Side-chain replacements in a minibinder against a Brachyspira BspA family protein

The target, a BspA family leucine-rich repeat surface protein from Brachyspira, or possibly one domain of it: MKKYKPATKEELKELVFKDGIKLDCVDTSLITDMSYLFHESKRKDFEGIEDWDVSNVENMCRMFDDCKKFDQPLNSWNVSNVNYMSCMFLSAESFNQPLDKWNTKKVTNIEFMFKYAEKFDHYESLEHWNLDKLKDITLICDDENKLHTRLKVYMQAFYPKED

The starting binder, a 63-residue minibinder: MRRRKFNTPADRIAVAMIELLDAIIRFLIKAMPDDDSGFGKEKKRRARSLNRVKRRLERYLNQ

This is the structural model for those sequences.
């Protein structure tokens, strides 16, 4: 039985910013909005977050924005209800985990998702993603040459060459 | 693409400009609202323009 079951985004954010709260003690199943959750967090230990129930989450914008030490596996997350992932790993300088198992069928926004995520090198994961609803991929990463062929085609369709 | 030492004054200026452009791009991204309102569209356009200038400088340094 998990000790905490926050009902709102605000309650969850208060919990994860408290000193000494272990993430494996938090039941996240009621939460639909995790935007900004760890934005600018100084937390060093993210152990247990990989087992969070995120199946009802719809918004993950900037969830790990500027989390310079964050590097936990997230492939087990059920993200099938997520609409927004923009800036999710913006400036997450240590993050380097595969995401190939994510079901992205509802995702519409991944702009800046890996911008300044300097260690991230699992762009092959994105070849597995369902991007049928994608509307915006502005500056998804620092070096578009790291993107595999399918995402390069999407980039060209959204941002034709300038000349 | 050859690794290049940044030995000339022009090379050092290009590096400094890249750092400045990155700071401005980071500022614009942090200032964007999360929704698809009109506020974010202009900042995205500006960030793309600055990133194009940054990439031109990076190509210069990689020659």
């Amino acid at each position: 039985m998990k000790k905490y079951k926050p009902a709102t985004k605000e309650e969850l954010k208060e919990l994860v910013f408290k000193d000494g709260i272990k993430l494996d003690c938090v039941d996240t199943s009621l939460i639909t909005d995790m935007s900004y959750l760890f934005h600018e967090s100084k937390r060093k230990d993210f152990e247990g977050i990989e087992d969070w129930d995120v199946s009802n989450v719809e918004n993950m914008c900037r969830m790990f924005d500027d989390c310079k030490k964050f590097d936990q596996p997230l492939n087990s997350w059920n993200v099938s209800n997520v609409n927004y992932m923009s800036c999710m790993f913006l400036s997450a300088e240590s993050f380097n985990q595969p995401l190939d198992k994510w079901n992205t069928k509802k995702v519409t926004n991944i702009e800046f998702m890996f911008k300044y995520a300097e260690k991230f090198d699992h762009y092959e994961s994105l070849e597995h993603w369902n991007l049928d609803k994608l509307k915006d991929i502005t500056l998804i990463c620092d070096d578009e040459n790291k993107l595999h062929t399918r995402l390069k085609v999407y980039m060209q369709a959204f941002y034709p060459k300038e000349d | 693409m050859r690794r290049r030492k940044f030995n000339t004054p022009a090379d050092r200026i290009a590096v400094a400009m890249i750092e400045l452009l990155d700071a401005i791009i980071r500022f614009l991204i942090k200032a964007m609202p999360d929704d698809d309102s009109g506020f974010g569209k202009e900042k995205k356009r500006r960030a793309r323009s600055l990133n194009r200038v940054k990439r031109r400088l990076e190509r210069y340094l990689n020659q």

The site consists mostly of target loops, which present aromatic and aliphatic side chains (Y36, L90, F112, Y116, L139, Y159) among charged ones (R62, E111, K115, D136, E162). The binder meets it with two helices, helix 1 through positions 22 to 34 and helix 2 through positions 44 to 55. All structures and binding outcomes here are computed predictions, not measurements. Each mutant is compared with the parent sequence, the best design up to that point. Residues belong to the binder unless identified as the target's.

The first mutant combines D22Y and K30V in helix 1. D22 hydrogen-bonds to and rests against target Y116, while K30 only grazes the target near R62 and D65. Introduced into this binder, the pair is a predicted setback for binding, and the parent sequence stays. Y22 still touches target Y116 but loses the hydrogen bond, and V30 makes a backbone hydrogen bond to target R62. The binder shifts, drawing R26 off target Y116 and D34 off target Y36, so the bulky ring may fit poorly here.

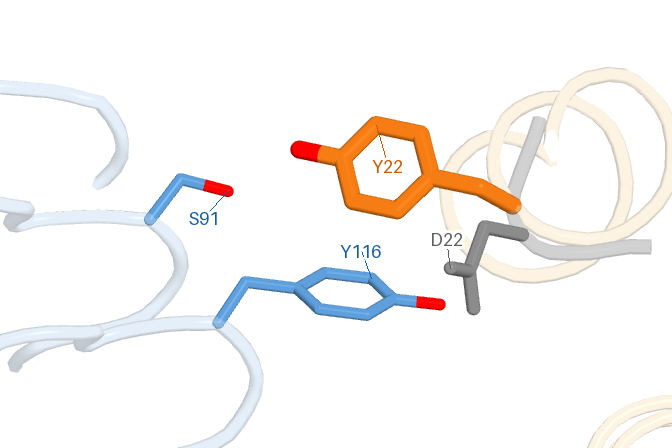
D22Y beside target S91 and Y116, with the old side chain in gray, the new one in orange and target residues in blue. The close-ups each come from a single predicted structure, whose polar contacts are dashed; a bond that most other predictions lack is treated as absent in the text.

The next mutant carries I25M, K44R and R52Y. I25 lies against target Y116. In helix 2, K44 touches target F112 and forms salt bridges with target E111 and D136, and R52 pairs with target E162. Together these replacements are predicted to disfavor binding, and they are dropped. M25 hardly reaches the target, R44 retains only target E111, and Y52 finds no lasting partner. Each position loses something, so the cost may be shared.

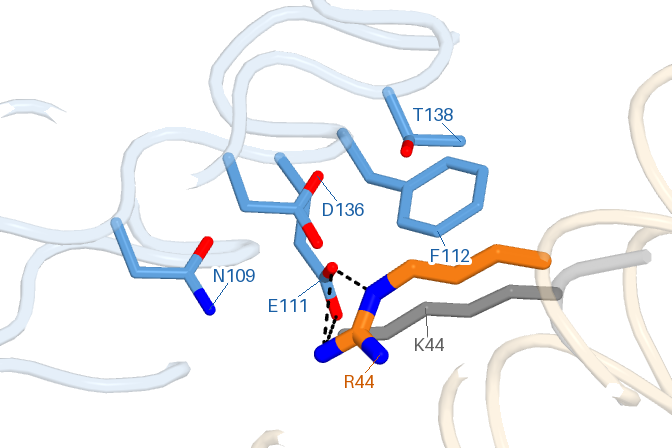
K44R with target E111, F112 and D136.

M32I and N51H alter one residue in each helix. M32 touches target F112 and hydrogen-bonds through the backbone to target R62; N51 hydrogen-bonds to target K115 and touches target L139. The predicted effect on binding is positive, and this mutant becomes the parent sequence. I32 preserves the methionine's contacts, while H51 preserves the asparagine's and also reaches target D142. R55 loses its salt bridge with target E144, but D36 no longer sits near the like-charged target E111. The imidazole plausibly helps by adding surface while still hydrogen-bonding, although neither replacement is tested alone.

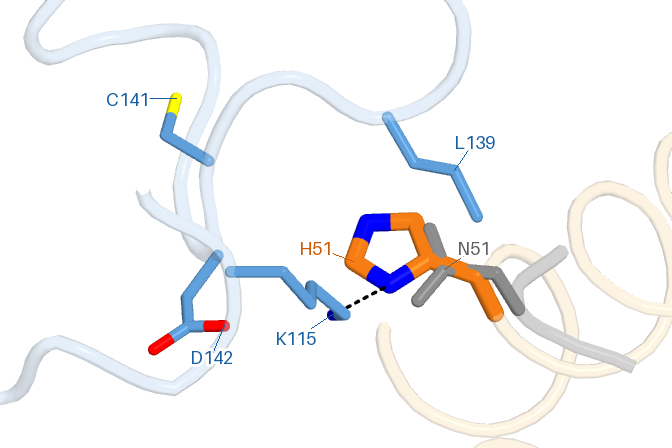
N51H with target K115, L139 and D142.

L20K changes a helix 1 residue with no stable target contact, and R48V a helix 2 residue that lies against target L139 and Y159 and pairs with target E162. Predicted binding is flat, and the parent sequence is retained. K20 stays off the interface and V48 touches only target L139. R52 gains a hydrogen bond to the backbone of target P160 and R55 regains target E144, which may offset the lost salt bridge.

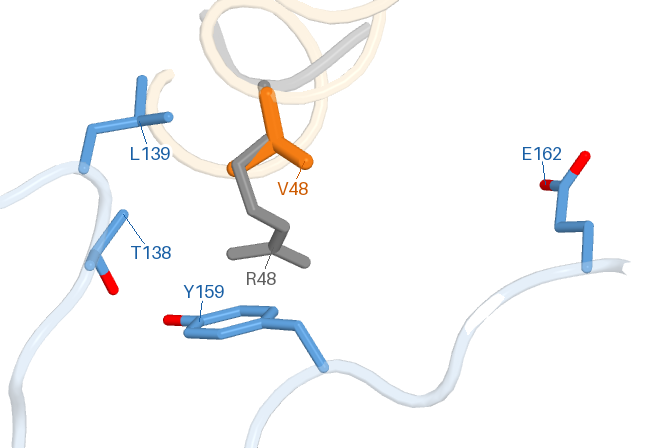
R48V with target L139, Y159 and E162.

I32L is paired with A47S. I32 contacts target F112 and R62, and A47, in helix 2, just brushes target L139. These replacements are a large predicted setback and are discarded. No reliable bound arrangement emerges, so contacts cannot explain the result. Leucine's branching may fit less well than isoleucine or methionine, or serine may weaken the helix.

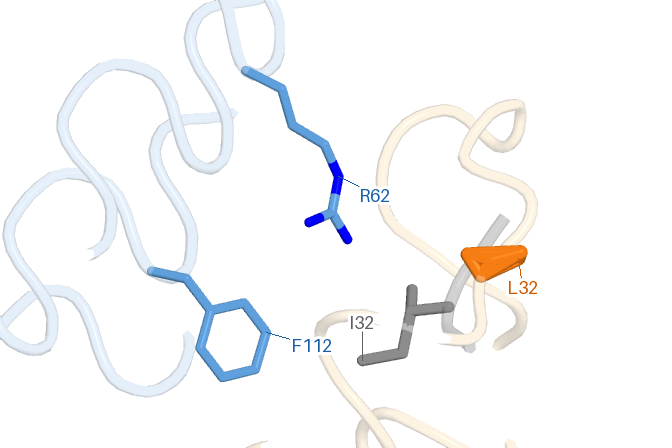
I32L with target R62 and F112.

R26E, D34Y and K54A all replace charged residues. In helix 1, R26 hydrogen-bonds to target S91 and lies along target Y116, and D34 hydrogen-bonds to target Y36; in helix 2, K54 sits near the like-charged target K115. The combination disfavors binding in the prediction and is not kept. Y34 spreads over target C61, R62, S86, C87 and E111, and A54 leaves the interface. E26 loses target S91 and approaches the acidic target D66, while I25 slips off target Y116. That repulsion and the lost hydrogen bonds probably outweigh the added packing.

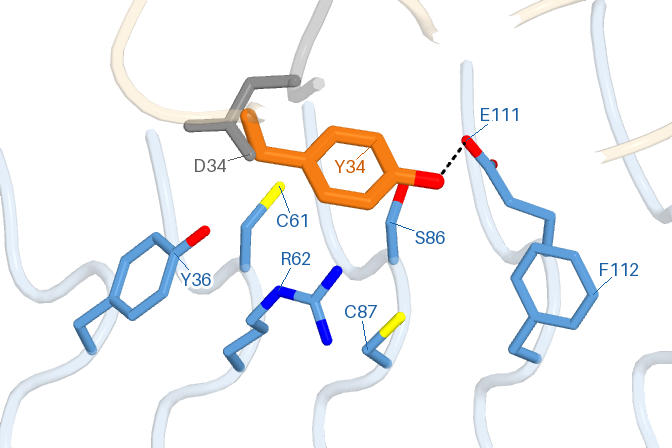
D34Y with target Y36, C61, R62, S86, C87 and E111.

Another mutant joins R26M, I29V and R55Y. R26 contacts target S91 and Y116, I29 sits against target L90 and F112 with a backbone hydrogen bond to target R62, and R55 now pairs with target D143. The predicted effect is strongly negative, and the parent sequence stands. The complex is too uncertain to assign new contacts. Removing polar partners while shortening a hydrophobic side chain may cost too much at once.

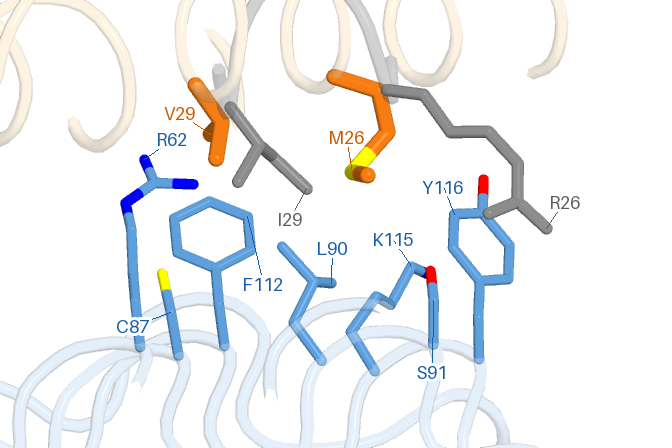
I29V and R26M with target L90, S91, F112 and Y116.

P33M accompanies a second test of R48V. P33, in helix 1, has no lasting target contact, whereas R48 contacts target L139, Y159 and E162. Predicted binding is up, and both replacements enter the parent sequence. M33 packs against target R62, S86 and C87 and makes a backbone hydrogen bond to target Y36; V48 touches target L139 and Y159. I29 and I32 give up their backbone bonds to target R62, which now lies near K30 and pairs with D34 as that residue releases target Y36. H51 gains a hydrogen bond to target E144. Since R48V was neutral alongside L20K, methionine covering unused surface is the likelier source of the gain.

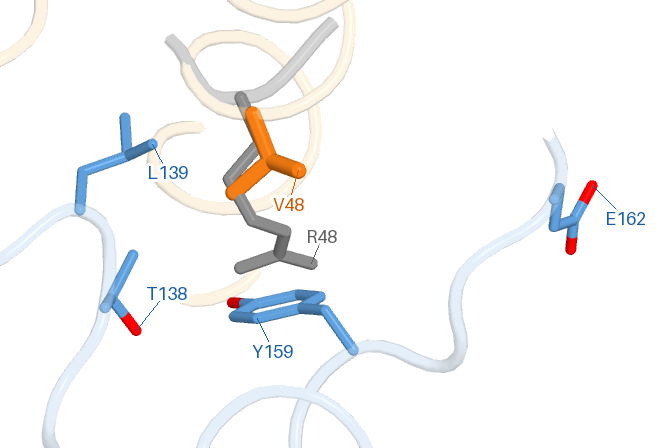
R48V with target T138, L139, Y159 and E162.

I25V and R26W change neighbors that both lie against target Y116, R26 also bonding to target S91, and R45A changes a helix 2 residue without a steady partner. Introduced together, they are a major setback for predicted binding and are not carried forward. V25 only skims the target, and A45 makes no contact. W26 packs against target Y116, with a backbone hydrogen bond, but loses target S91. A larger ring apparently cannot make up for the lost polar contact and the shorter neighbor.

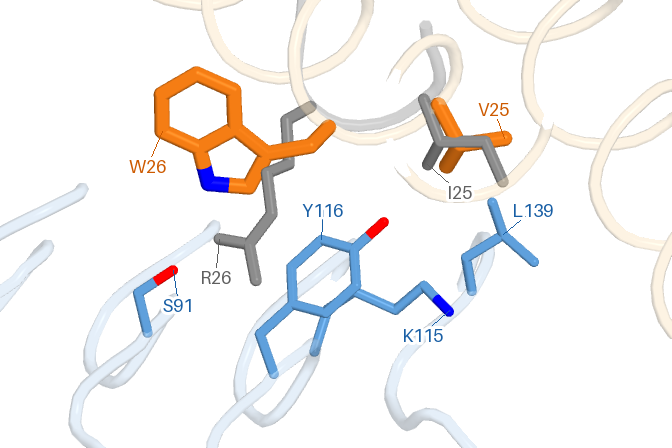
R26W and I25V with target S91, K115, Y116 and L139.

M17Q and D22N both fall in helix 1, where M17 has no stable target contact and D22 bonds to target Y116. The pair is predicted to disfavor binding strongly and is dropped. Neither new residue holds the target. Despite new contacts elsewhere, including R26 with target E118, I25 loses target Y116, R26 loses target S91 and I29 loses target L90. One possibility is that M17 supports the binder's own fold and a polar replacement disturbs the helix, but this mutant cannot separate the two changes.

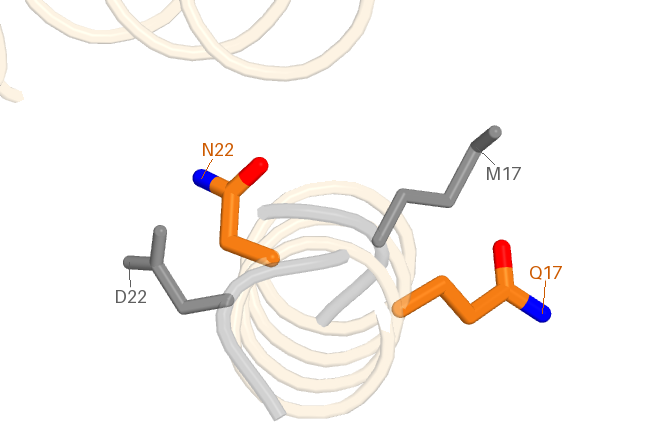
D22N and M17Q, with the old binder laid onto the new pose and no target residue close enough to draw.

K30R, R52K and R55F replace basic residues. K30 pairs with target D65 near target R62, R52 hydrogen-bonds to the backbone of target Y159 and P160, and R55 pairs with target D143. The effect on predicted binding is negative, leaving the parent sequence unchanged. R30 behaves like the lysine, K52 trades the backbone bonds for a salt bridge with target D163, and F55 only grazes target N145. H51 also loses target E144. The likely cost is in helix 2, where phenylalanine offers no charge to an acidic patch.

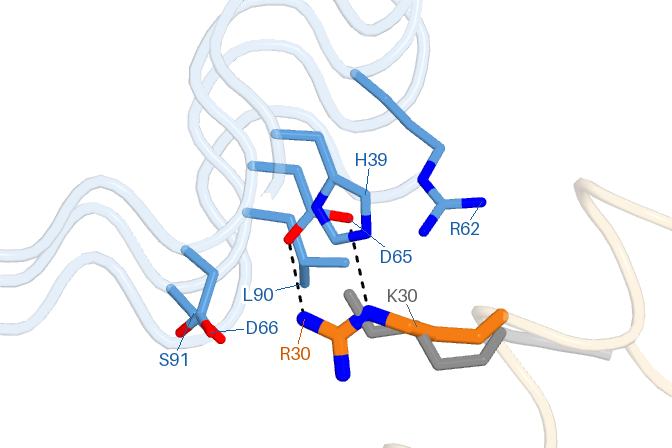
K30R with target H39, R62, D65 and D66.

I25E, R52H and R55Y replace the residues that meet, respectively, target Y116, the backbone of target Y159 and P160, and target D143. Predicted binding is sharply down, and the mutant is set aside. E25 exchanges hydrophobic packing for a salt bridge with target K115 and a hydrogen bond to target Y116. H52 scarcely reaches target Y159, Y55 has no partner, and H51 again loses target E144. The new polar contacts seem a poor trade for the isoleucine and both arginines.

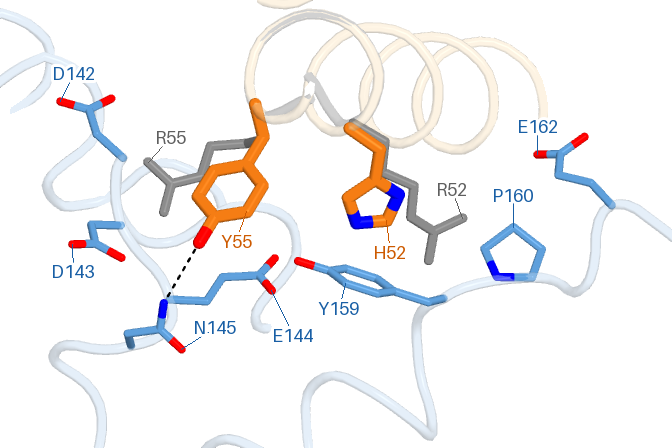
R52H and R55Y with target D143, E144, Y159 and P160.

D34W is combined with H51K. D34 pairs with target R62, and H51 hydrogen-bonds to target K115 and E144 while touching target L139 and D142. The pair is a severe predicted setback and is not retained. No dependable binding geometry is found, so any explanation is tentative: tryptophan cannot form the salt bridge, and lysine would bring a positive charge next to target K115.

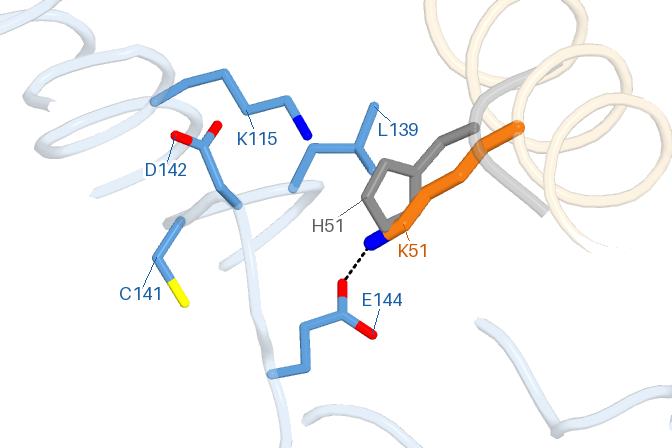
H51K with target K115, L139, D142 and E144.

M33K and H51N replace the methionine against target R62, S86 and C87 and the histidine between target K115 and E144. These replacements are expected to disfavor binding, and the parent sequence stays. K33 makes no lasting contact, and D34 loses its salt bridge, although I29 and I32 recover their backbone bonds to target R62. N51 keeps target K115 and L139 but not D142 or E144. Lysine is probably unwelcome beside the target's arginine, and asparagine seems to cover less than histidine.

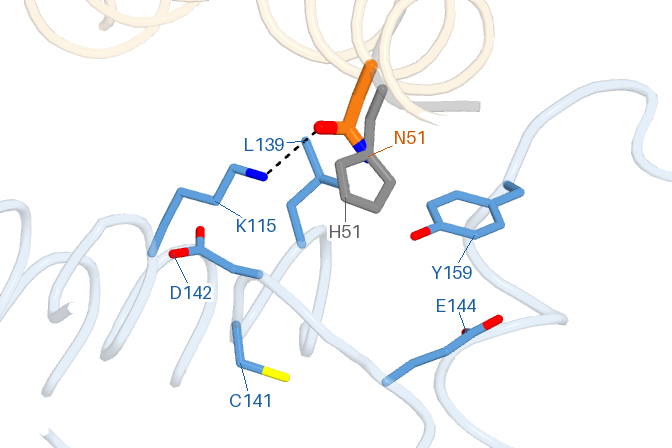
H51N with target K115, L139, D142 and E144.

D22N is next tested with K54V and N62A. D22 bonds to target Y116, K54 lies near target K115, and N62, at the end of helix 2, has no steady partner. The predicted effect is positive, and all three replacements join the parent sequence. N22 keeps both the hydrogen bond and the packing, while V54 and A62 make no stable contact; R52 loses its bond to the backbone of target Y159. Relief of lysine–lysine repulsion is a plausible cause, though it is not isolated, and K54A did not rescue an earlier mutant. Asparagine's fit here suggests that M17Q drove the earlier loss with D22N.

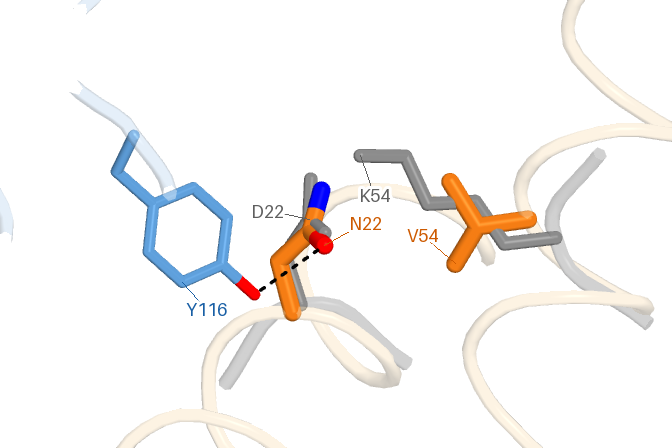
D22N and K54V with target Y116.

N7T and F39K fall in loops and I13R in helix 1, all at positions without a lasting target contact. Computed binding is flat, and the parent sequence is kept. The new residues also stay off the target, which probably explains the indifference.

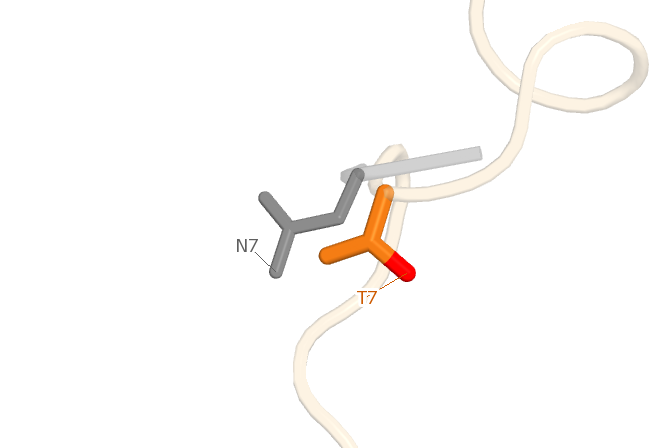
N7T, with no target residue close enough to draw.

R12Y, in helix 1, is paired with F39K; neither original residue engages the target. The pair is a neutral change for predicted binding and is not adopted. Neither new side chain finds a partner, so exchanging charged and aromatic groups here seems to matter little.

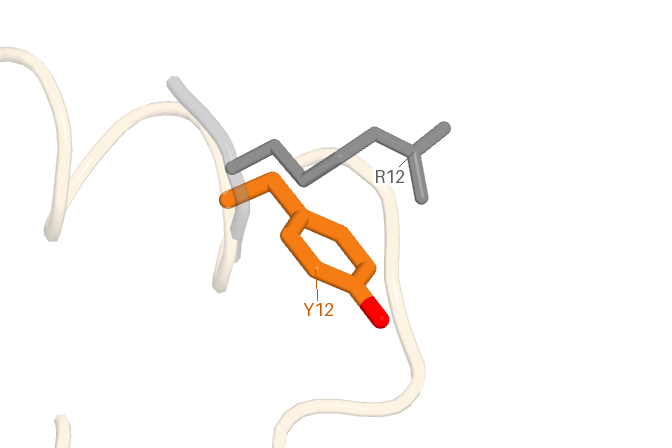
R12Y, with no target residue near enough to be shown.

R3Y, at another loop position without a steady target contact, is tested with R12Y and F39K. The set has a neutral predicted influence on binding, and the parent sequence stands. All three remain off the interface, consistent with the previous mutant.

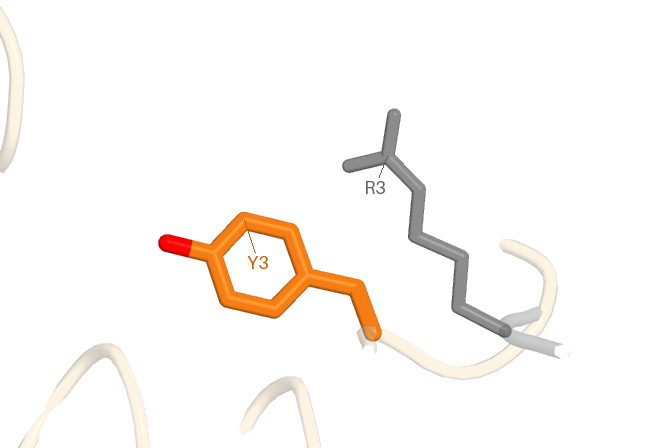
R3Y, with no target residue within drawing range.

The best design carries D22N, M32I, P33M, R48V, N51H, K54V and N62A. It is predicted to bind far better than the starting binder, with a confidently modelled interface.

Its sequence is: MRRRKFNTPADRIAVAMIELLNAIIRFLIKAIMDDDSGFGKEKKRRAVSLHRVVRRLERYLAQ

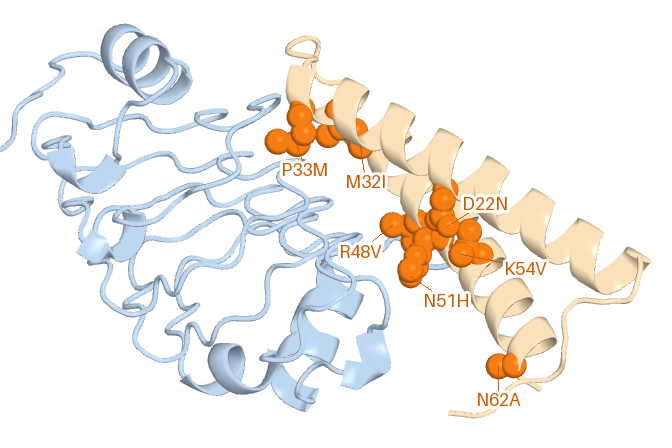
The final complex, with the target in pale blue, the binder in pale orange and side chains that differ from the start as orange spheres.

For this target, the predictions favor a helix 1 that combines hydrophobic packing with well-placed polar groups. Target Y116 takes a small hydrogen-bonding residue at 22, isoleucine at 25 and arginine at 26, which also reaches target S91. Isoleucines at 29 and 32 cover target L90 and F112, methionine at 33 lies against target R62 and C87, and aspartate at 34 pairs with that arginine. In helix 2 they favor basic residues opposite the target's acids: K44 for E111 and D136, R52 for E162 and R55 for D143. Valine at 48 suffices against target L139, histidine at 51 spans target K115 and E144, and an uncharged residue at 54 avoids repulsion from that lysine.

The predictions disfavor mutants that put aromatic rings at 22, 26, 34, 52 or 55, lysine at 33 or 51, or glutamine at 17, or that replace the isoleucines at 25, 29 and 32, even conservatively. Because every mutant carries several replacements, these preferences are inferences from combinations. The changes tried away from the interface at 3, 7, 12, 13 and 39 leave predicted binding about the same.